# Varying a nanobody against a hemerythrin-like protein

The nanobody covers a helical surface on its target, a hemerythrin-like domain-containing protein from Bacilli, where leucines, isoleucines and a tryptophan lie among charged side chains. Every structure here is a computed model, and every binding outcome is a prediction rather than a measurement.

Target sequence: MSGPSLRRADSHSLIHEAALEEARELTELLERSLCRGERDKAQGIAWIAVEHWESRTLQHAQSEEEGLYLEAVELKPQLRDVITALTRDHNLMRELAAEIKERLERGEMDEQVLQRFQALILIDQIHNRDEEEMVEKELEERRHGAVSGPKVDGPAAG

Starting nanobody: EVQVVESGGGLVQPGGSLRLSCAASGFTVPFSGVSIAWYRQAPGNQHERVAIILPSGSTYYRDSVKGRFTISRDNAKNTGYLQMNSLKSEDTAVYYCATLVLVLGGGLKFEMYWGQGTQVTVSS

Computed backbone of the complex, before any changes:
């Protein structure tokens, strides 16, 4: 049965999608600038893109770790392994963003920088899907006291 | 029409200081929404970005100038600044102000406008 929690989950997903789409657009601009030999432009785009990751997606990730993830494990202790995996995704993204900044501070703007932005996009895409399916849906089903939808988190995923 | 004009370059001894200014106008967006970057180019080298300040106020620096250079802006005067302290001979270059504009409307568009450059020479 639908309710306010489903609408809230959909709103959370839309926020994630908006930030990710903006990151994709910045990364496409970066790629085009590199392909055209516009190194000065690419360097500027890269700094804007890394700040976008840090101020939007990674700041949201910190909030999830301090709120949603703690609540999920308290309500459903069986989610601990899933939450650990989701937190690992955040740490991978933090490592990539930090490495991008280090490279840019050394004056590097090349395929290695672009590759790391592309990895951030892929990790975040997978992470957001898993968070919605494995955590947010489970919490909504628990609040309603019964399993009313699909309960499979097994080998059909994938 | 966007115009970007640098000033403040000159000859200075090692360890000295200079302050560069970047006066910019003609953007289709408020100046407060424009990113300002300083680039430099020594003879025979490619341009390298030295510092950038974003509309948020966040600043980023190349490692070789970190701690010695400070980028800033005065949005009321449509002006960016680069304070250069503890100058070294390897800082000798033509310094360029670049303005970076993200334009929304039918997709994300990025525009970059350059000044003509100002010479900085660090020599004993």
């Amino acid at each position: 049965m639908s309710g306010p929690s489903l609408r809230r989950a959909d709103s959370h997903s839309l926020i994630h999608e908006a930030a990710l789409e903006e990151a994709r657009e910045l990364t496409e601009l970066l790629e085009r600038s590199l392909c055209r030999g516009e190194r000065d432009k690419a360097q500027g785009i890269a700094w804007i893109a890394v700040e976008h990751w840090e101020s939007r997606t990674l700041q949201h990730a910190q909030s999830e770790e301090e709120g949603l993830y703690l609540e999920a494990v308290e309500l459903k202790p069986q989610l601990r392994d899933v939450i650990t995996a989701l937190t690992r995704d955040h740490n991978l993204m933090r490592e990539l963003a930090a490495e991008i900044k280090e490279r840019l501070e050394r004056g590097e703007m090349d395929e290695q920088v672009l590759q790391r932005f592309q990895a951030l996009i892929l990790i975040d895409q997978i992470h957001n899907r898993d968070e919605e399916e494995m955590v947010e849906k489970e919490l909504e089903e628990r609040r309603h006291g019964a399993v009313s939808g699909p309960k499979v988190d097994g080998p059909a995923a994938g | 029409e966007v115009q970007v004009v640098e000033s403040g370059g000159g000859l200075v001894q090692p360890g000295g200081s200079l302050r560069l200014s970047c006066a910019a106008s003609g953007f289709t967006v408020p100046f407060s929404g424009v990113s300002i970057a300083w680039y430099r180019q020594a003879p025979g080298n490619q341009h390298e970005r030295v510092a950038i300040i974003l509309p948020s106020g966040s600043t980023y620096y190349r490692d070789s100038v970190k701690g010695r250079f400070t980028i800033s802006r005065d949005n009321a005067k449509n002006t960016g600044y680069l304070q250069m302290n503890s100058l070294k001979s390897e800082d000798t270059a033509v310094y360029y102000c670049a303005t970076l504009v993200l334009v929304l409307g039918g997709g994300l568009k990025f525009e970059m406008y350059w000044g003509q450059g100002t010479q900085v020479t660090v020599s004993s």

Numbering runs sequentially along each chain and follows no antibody scheme. All mutations are in the nanobody, whose binding loops are CDR1, CDR2 and CDR3. Each variant is built on the best design so far and compared with it.

## 1. M112I

Met112 in CDR3 rests against target Asp40. If we introduce M112I, does predicted binding go down?

Yes, it drops. The model finds no reliable placement for this variant, so contacts cannot explain the loss.

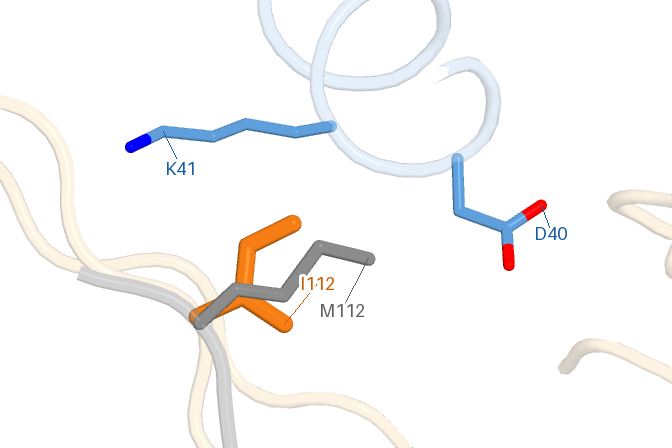
M112I beside target Asp40 and Lys41, with the old side chain gray, the new one orange and target residues blue. The close-ups each come from a single predicted structure, whose polar contacts are dashed; the text follows the consensus of the predictions, so the two can differ.

## 2. S35A

Ser35 in CDR1 grazes target Ile48. Does binding get worse or better with S35A?

Far better, the model predicts, and S35A is carried forward. Ala35 makes no steady target contact. Elsewhere, binder Leu102 now meets target Leu26, while binder Gln46 loses a hydrogen bond to target Arg39. The benefit may be indirect, through how the loops settle.

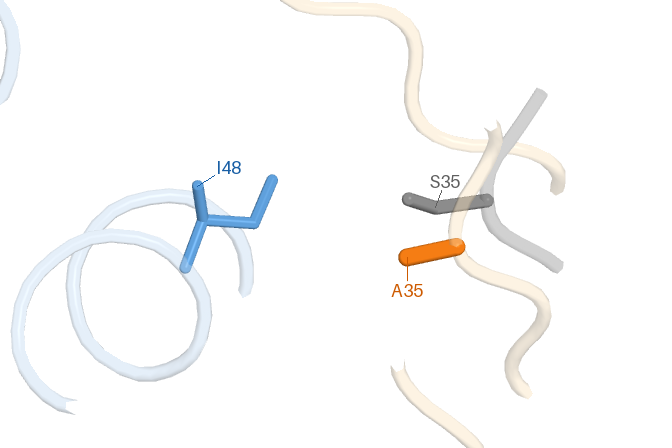
S35A beside target Ile48.

## 3. S56T+L102V+M112I

Ser56 in CDR2 hydrogen-bonds to target Glu51. In CDR3, Leu102 touches target Leu26 and Ile48, and Met112 touches target Asp40 and Lys41. Would one expect S56T+L102V+M112I to bind less well?

Yes, weaker binding is expected. Thr56 keeps the hydrogen bond, but Val102 loses Leu26 and Ile112 has no steady contact. Shorter reach in CDR3 is a plausible cause, though the mutations are not separated here.

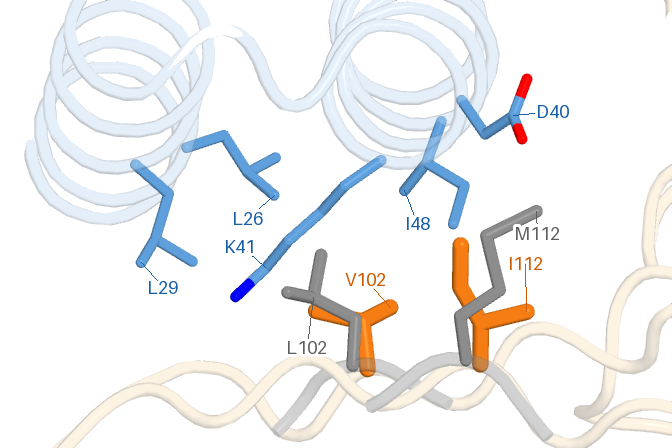
L102V and M112I with target Leu26, Asp40, Lys41 and Ile48.

## 4. K109T

Lys109 in CDR3 has no steady target contact. Is K109T a gain, a loss or a wash?

A predicted wash, and it is not kept. Thr109 only brushes target Leu29, suggesting that neither side chain contributes much.

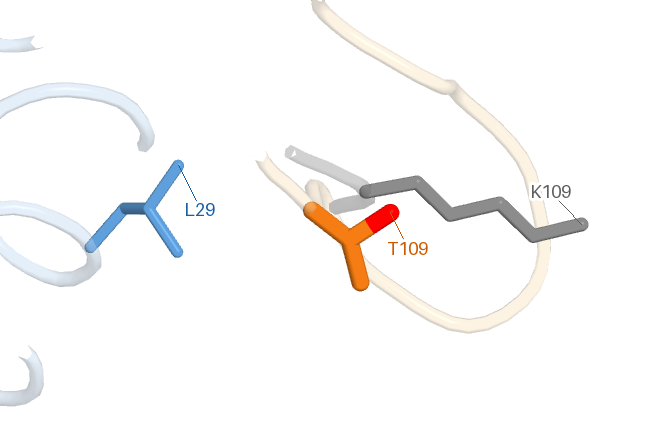
K109T beside target Leu29.

## 5. Y60R+Y61R+G105Y

In CDR2, Tyr60 lies against target Trp47, Lys101 and Glu105, and Tyr61 grazes that glutamate. The backbone of CDR3's Gly105 hydrogen-bonds to target Glu25. Does Y60R+Y61R+G105Y raise, lower or preserve binding?

It lowers predicted binding sharply. No dependable complex emerges, so the cause remains unclear.

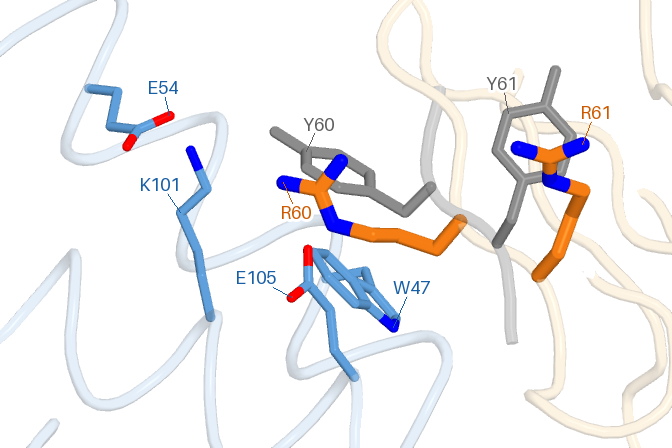
Y60R and Y61R with target Trp47, Glu54, Lys101 and Glu105.

## 6. Y60F

Y60F removes the hydroxyl from Tyr60, which contacts target Trp47, Lys101 and Glu105. Is it true that this impairs recognition?

True, modelled recognition suffers greatly. Phe60 keeps Trp47 and Lys101 but loses Glu105, and binder Leu102 leaves target Ile48. A ring with a polar group may better suit this partly charged patch.

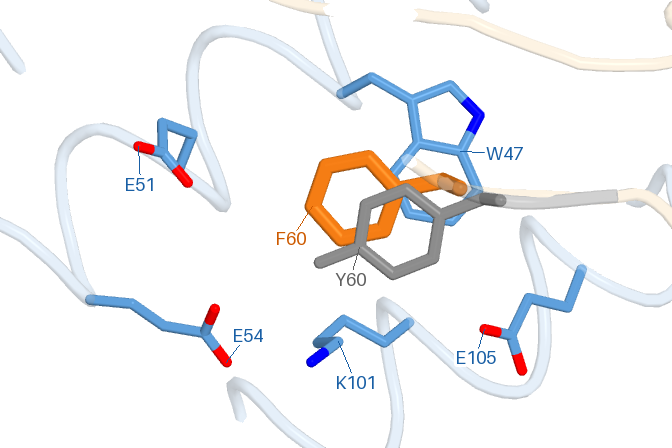
Y60F with target Trp47, Glu51, Lys101 and Glu105.

## 7. Y60R+L102Y+G106S

Tyr60 sits on the target's Trp47 patch, Leu102 spans target Leu26 and Ile48, and CDR3's Gly106 has no steady partner. Does predicted binding go down with Y60R+L102Y+G106S?

Yes, it drops. Arg60 keeps Trp47 and forms a salt bridge with target Glu54, but approaches the positive target Lys101. Tyr102 loses Leu26, and Ser106 skims target Glu25. Repulsion and lost packing may outweigh the new bridge.

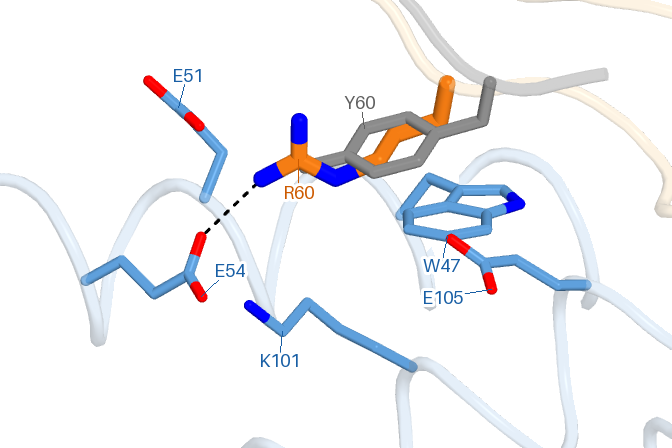
Y60R with target Trp47, Glu54 and Lys101.

## 8. L104R

Binder Leu104, in CDR3, rests on target Glu22 and Leu26. Does binding get worse or better with L104R?

Better, by prediction, and L104R is kept. Arg104 forms salt bridges with target Glu22 and Glu25, although binder Met112 loses target Lys41. A positive side chain probably suits this acidic pair better than leucine does.

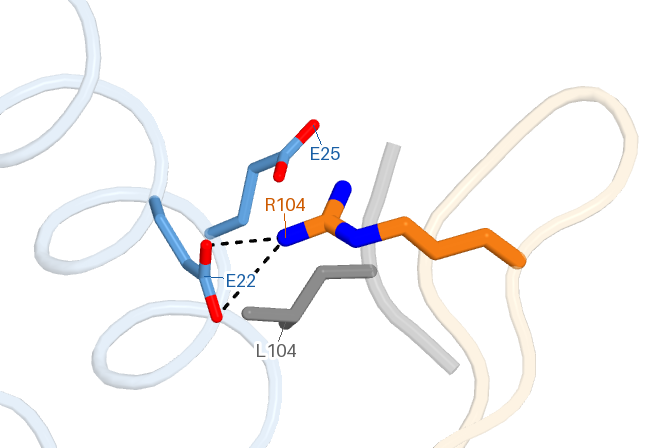
L104R with target Glu22 and Glu25, the old binder overlaid on the new pose.

## 9. G33S+S56R+V103L

Gly33 in CDR1 and Val103 in CDR3 lack steady contacts, while Ser56 hydrogen-bonds to target Glu51 through both backbone and side chain. Would one anticipate weaker binding from G33S+S56R+V103L?

No, better binding is predicted, and all three are carried forward. Arg56 keeps the backbone bond and lies along target Glu51 and Ser55, while Ser33 and Leu103 find no steady partner. Target Lys41 gains a salt bridge with binder Glu111 and regains binder Met112. These contacts may help, but no single mutation can be credited.

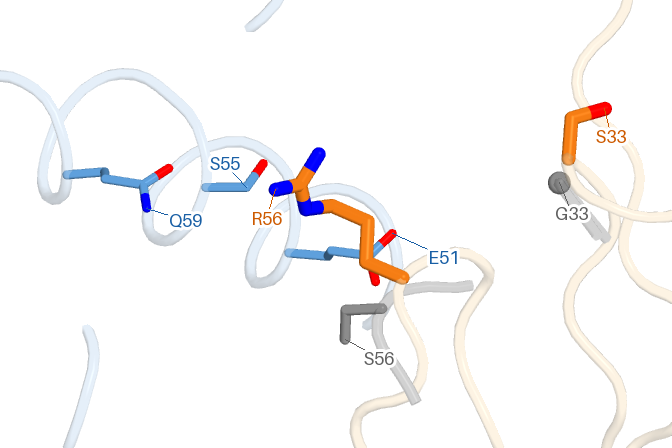
S56R and G33S with target Glu51, Ser55 and Gln59.

## 10. L108Q

Leu108 in CDR3 nestles against target Glu25, Leu26 and Leu29. A quick check on L108Q: gain, loss or wash?

A predicted loss. Gln108 adds a hydrogen bond to Glu25 but gives up Leu26. The target's two leucines appear to prefer a nonpolar partner.

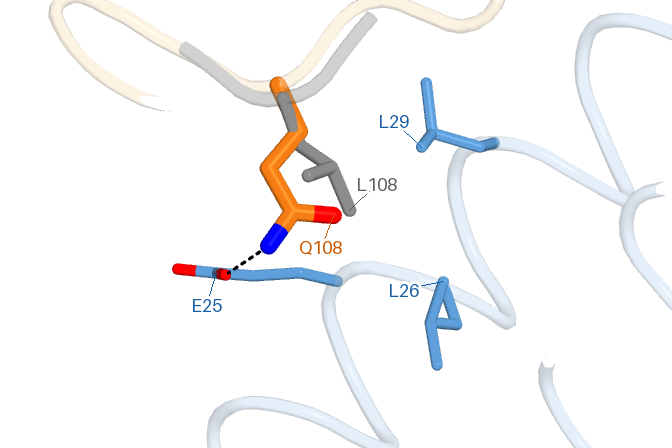
L108Q with target Glu25, Leu26 and Leu29.

## 11. L54Y+R56S+Y61K

Consider L54Y+R56S+Y61K, all in CDR2. Leu54 contacts target Trp47 and Glu51, Arg56 contacts target Glu51 and Ser55, and Tyr61 brushes target Glu105. Does this variant raise, lower or preserve binding?

It lowers computed binding greatly. Tyr54 adds target Ile48 and a hydrogen bond to Trp47's backbone, but Ser56 and Lys61 scarcely reach the target. Binder Ile52 loses Trp47, and binder Arg49 loses its bond to the backbone of target Leu104. The larger ring may displace its neighbors, or the loosened hold on Glu51 may matter.

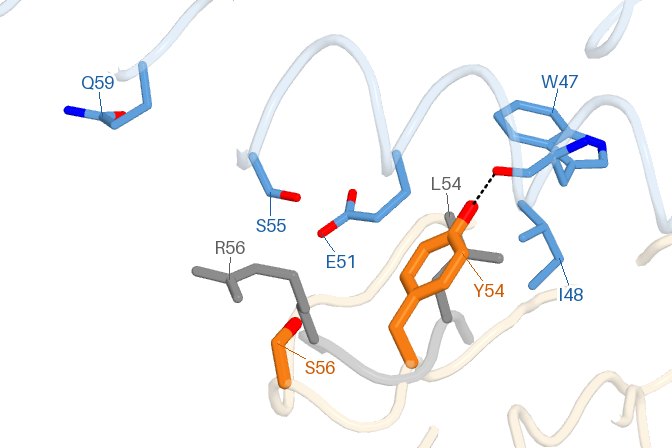
L54Y and R56S with target Trp47, Ile48, Glu51 and Ser55.

## 12. Y60F

In the best design so far, Tyr60 still touches target Trp47, Lys101 and Glu105. Y60F would impair recognition in this setting: true?

True, predicted recognition is weaker. Phe60 picks up target Val50 but again loses Glu105, supporting a role for the polar hydroxyl.

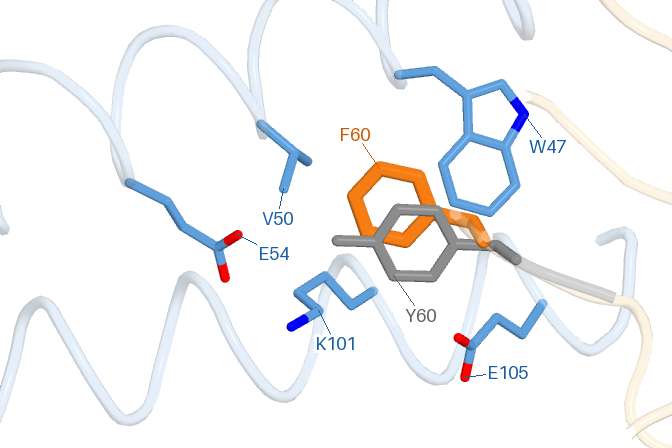
Y60F with target Trp47, Val50, Lys101 and Glu105.

## 13. F110Q

Phe110 in CDR3 covers target Lys41, Gly44, Ile45 and Ile48. If we introduce F110Q, does predicted binding go down?

Yes, steeply. Gln110 retains only Lys41 and Ile45. Among other shifts, binder Leu102 loses target Leu26, and binder Arg56 nears the target's own, like-charged Arg56. Glutamine probably cannot replace a broad ring on this largely nonpolar surface.

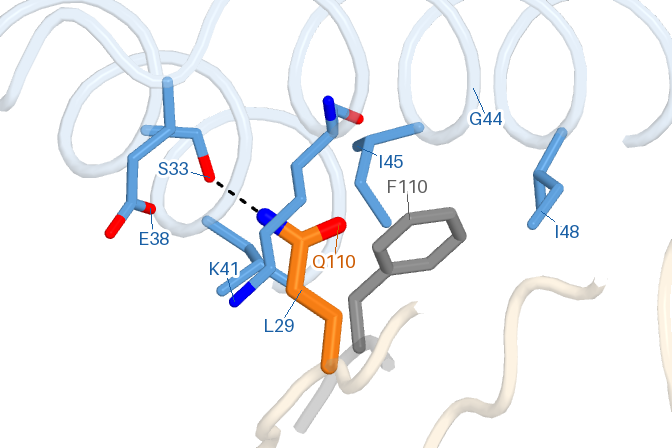
F110Q with target Lys41, Gly44, Ile45 and Ile48.

## 14. P55K+R56T+Y60H

In CDR2, Pro55 grazes target Glu51, Arg56 lies along target Glu51 and Ser55, and Tyr60 covers the target's Trp47 patch. Does binding get worse or better with P55K+R56T+Y60H?

Most likely neither, according to the model, and the variant is not kept. Lys55 stays peripheral, Thr56 adds a side-chain hydrogen bond to Glu51, and His60 touches only Trp47. Histidine's polar ring may be adequate, or gains and losses may cancel.

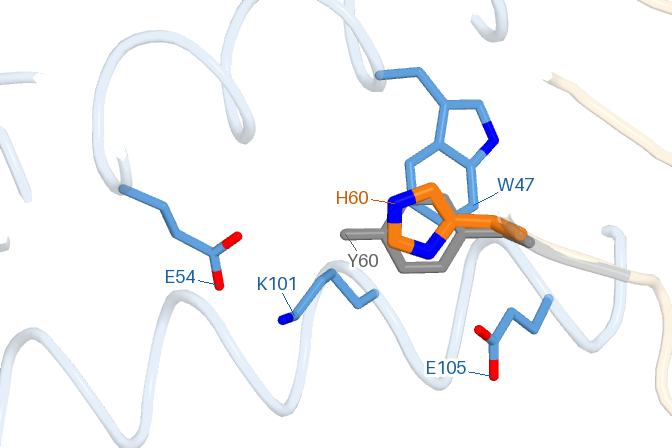
Y60H with target Trp47, Glu54, Lys101 and Glu105.

## 15. R56N

Binder Arg56 contacts target Glu51 and Ser55. Would one expect R56N to bind less well?

No, comparable binding is expected, and arginine stays. Asn56 keeps the backbone bond to Glu51 and hydrogen-bonds to Ser55, so a positive charge seems unnecessary here.

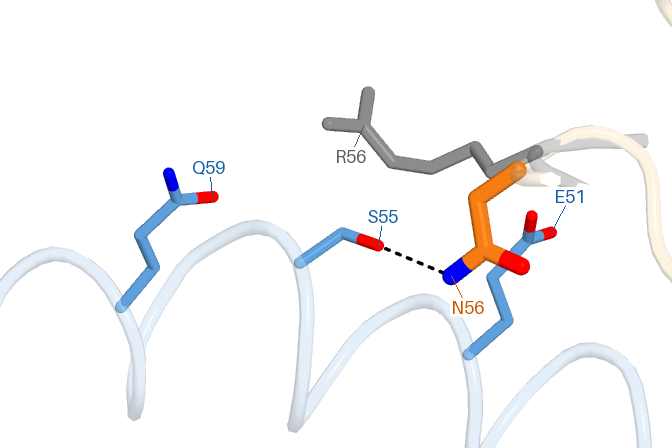
R56N with target Glu51, Ser55 and Gln59.

## 16. G57N+Y61N+L100Y

In CDR2, Gly57 skims target Glu51 and Tyr61 skims target Glu105, while CDR3's Leu100 sits over target Gly44. Is G57N+Y61N+L100Y a gain, a loss or a wash?

A computed wash, so it is set aside. Each new residue makes much the same contact as the old one, suggesting some tolerance at these positions.

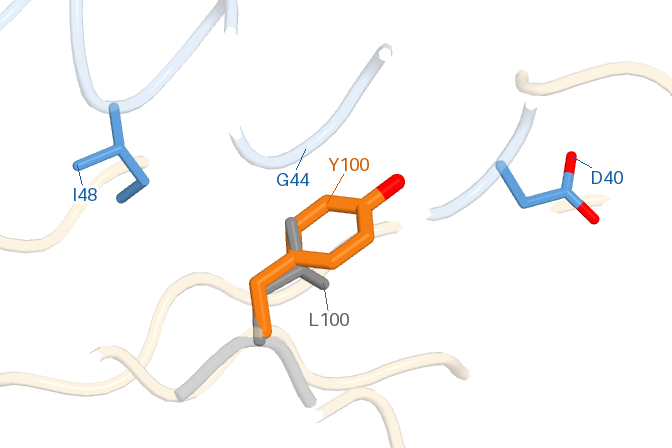
L100Y with target Asp40, Gly44 and Ile48.

## 17. M112R

Consider M112R, where methionine touches target Asp40 and Lys41. Does it raise, lower or preserve binding?

It lowers predicted binding severely. Arg112 hydrogen-bonds to Asp40's backbone but loses Lys41. Binder Glu111 loses its bridge to Lys41, and binder Trp114 leaves Asp40. That bridge also vanishes in neutral variants, so disturbed packing or a positive charge near Lys41 is the likelier cause.

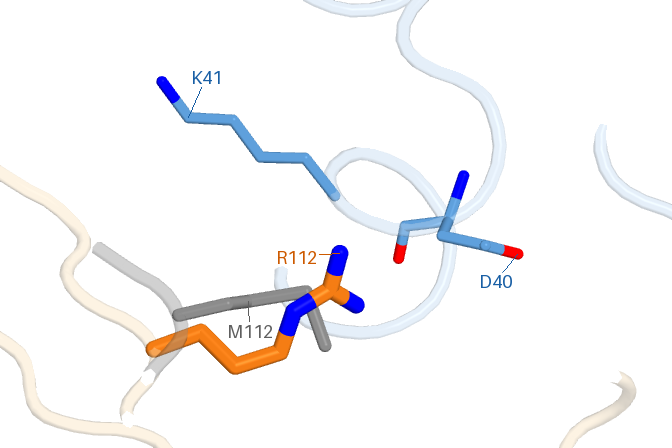
M112R with target Asp40 and Lys41.

## 18. R56K+Y60R+L100W

Binder Arg56 meets target Glu51 and Ser55, Tyr60 the target's Trp47 patch, and Leu100 target Gly44. Is it true that R56K+Y60R+L100W impairs recognition?

True, predicted recognition is far weaker. Lys56 preserves the old contacts, while Arg60 forms a salt bridge with target Glu105 but sits near target Lys101. Trp100 hydrogen-bonds to Gly44's backbone and reaches target Ile48, which binder Phe110 loses. Repulsion and crowding could both contribute.

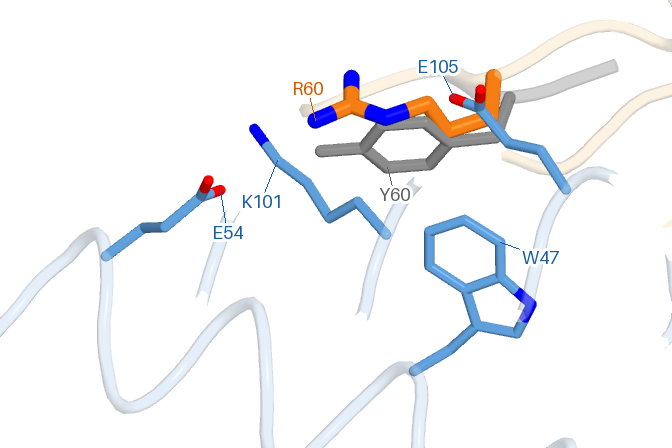
Y60R with target Trp47, Glu54, Lys101 and Glu105.

## What this target wants from a binder

The best design overall is variant 9, which carries G33S+S35A+S56R+V103L+L104R and is predicted to bind far better than the start.

Final sequence: EVQVVESGGGLVQPGGSLRLSCAASGFTVPFSSVAIAWYRQAPGNQHERVAIILPRGSTYYRDSVKGRFTISRDNAKNTGYLQMNSLKSEDTAVYYCATLVLLRGGGLKFEMYWGQGTQVTVSS

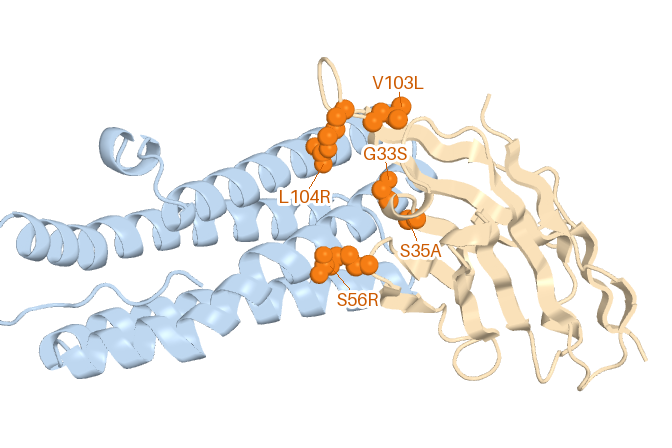
The final complex, with the target pale blue, the binder pale orange and side chains that differ from the start as orange spheres.

In CDR3, the predictions favor nonpolar coverage: aromatic Phe110 over target Gly44, Ile45 and Ile48, leucines at 102 and 108 around target Leu26, and flexible Met112 beside target Asp40 and Lys41. They prefer arginine to leucine at 104, although its salt bridges are not among the final model's steady contacts. In CDR1, they strongly favor alanine over serine at 35.

In CDR2, they favor Ile52, Leu54 and a polar ring such as Tyr60 around target Trp47. Position 56 accepts several polar side chains that keep its backbone bond to target Glu51. The framework contributes too, with His47 and Trp114 on target Asp40, Arg49 on target Trp47, and Lys66 paired with target Glu105.

The predictions disfavor glutamine at binder positions 108 or 110, isoleucine or arginine at 112, and phenylalanine at 60. Every variant with Arg60 also fares worse, though always alongside other mutations. On this surface, a new hydrogen bond or salt bridge often fails to make up for lost packing.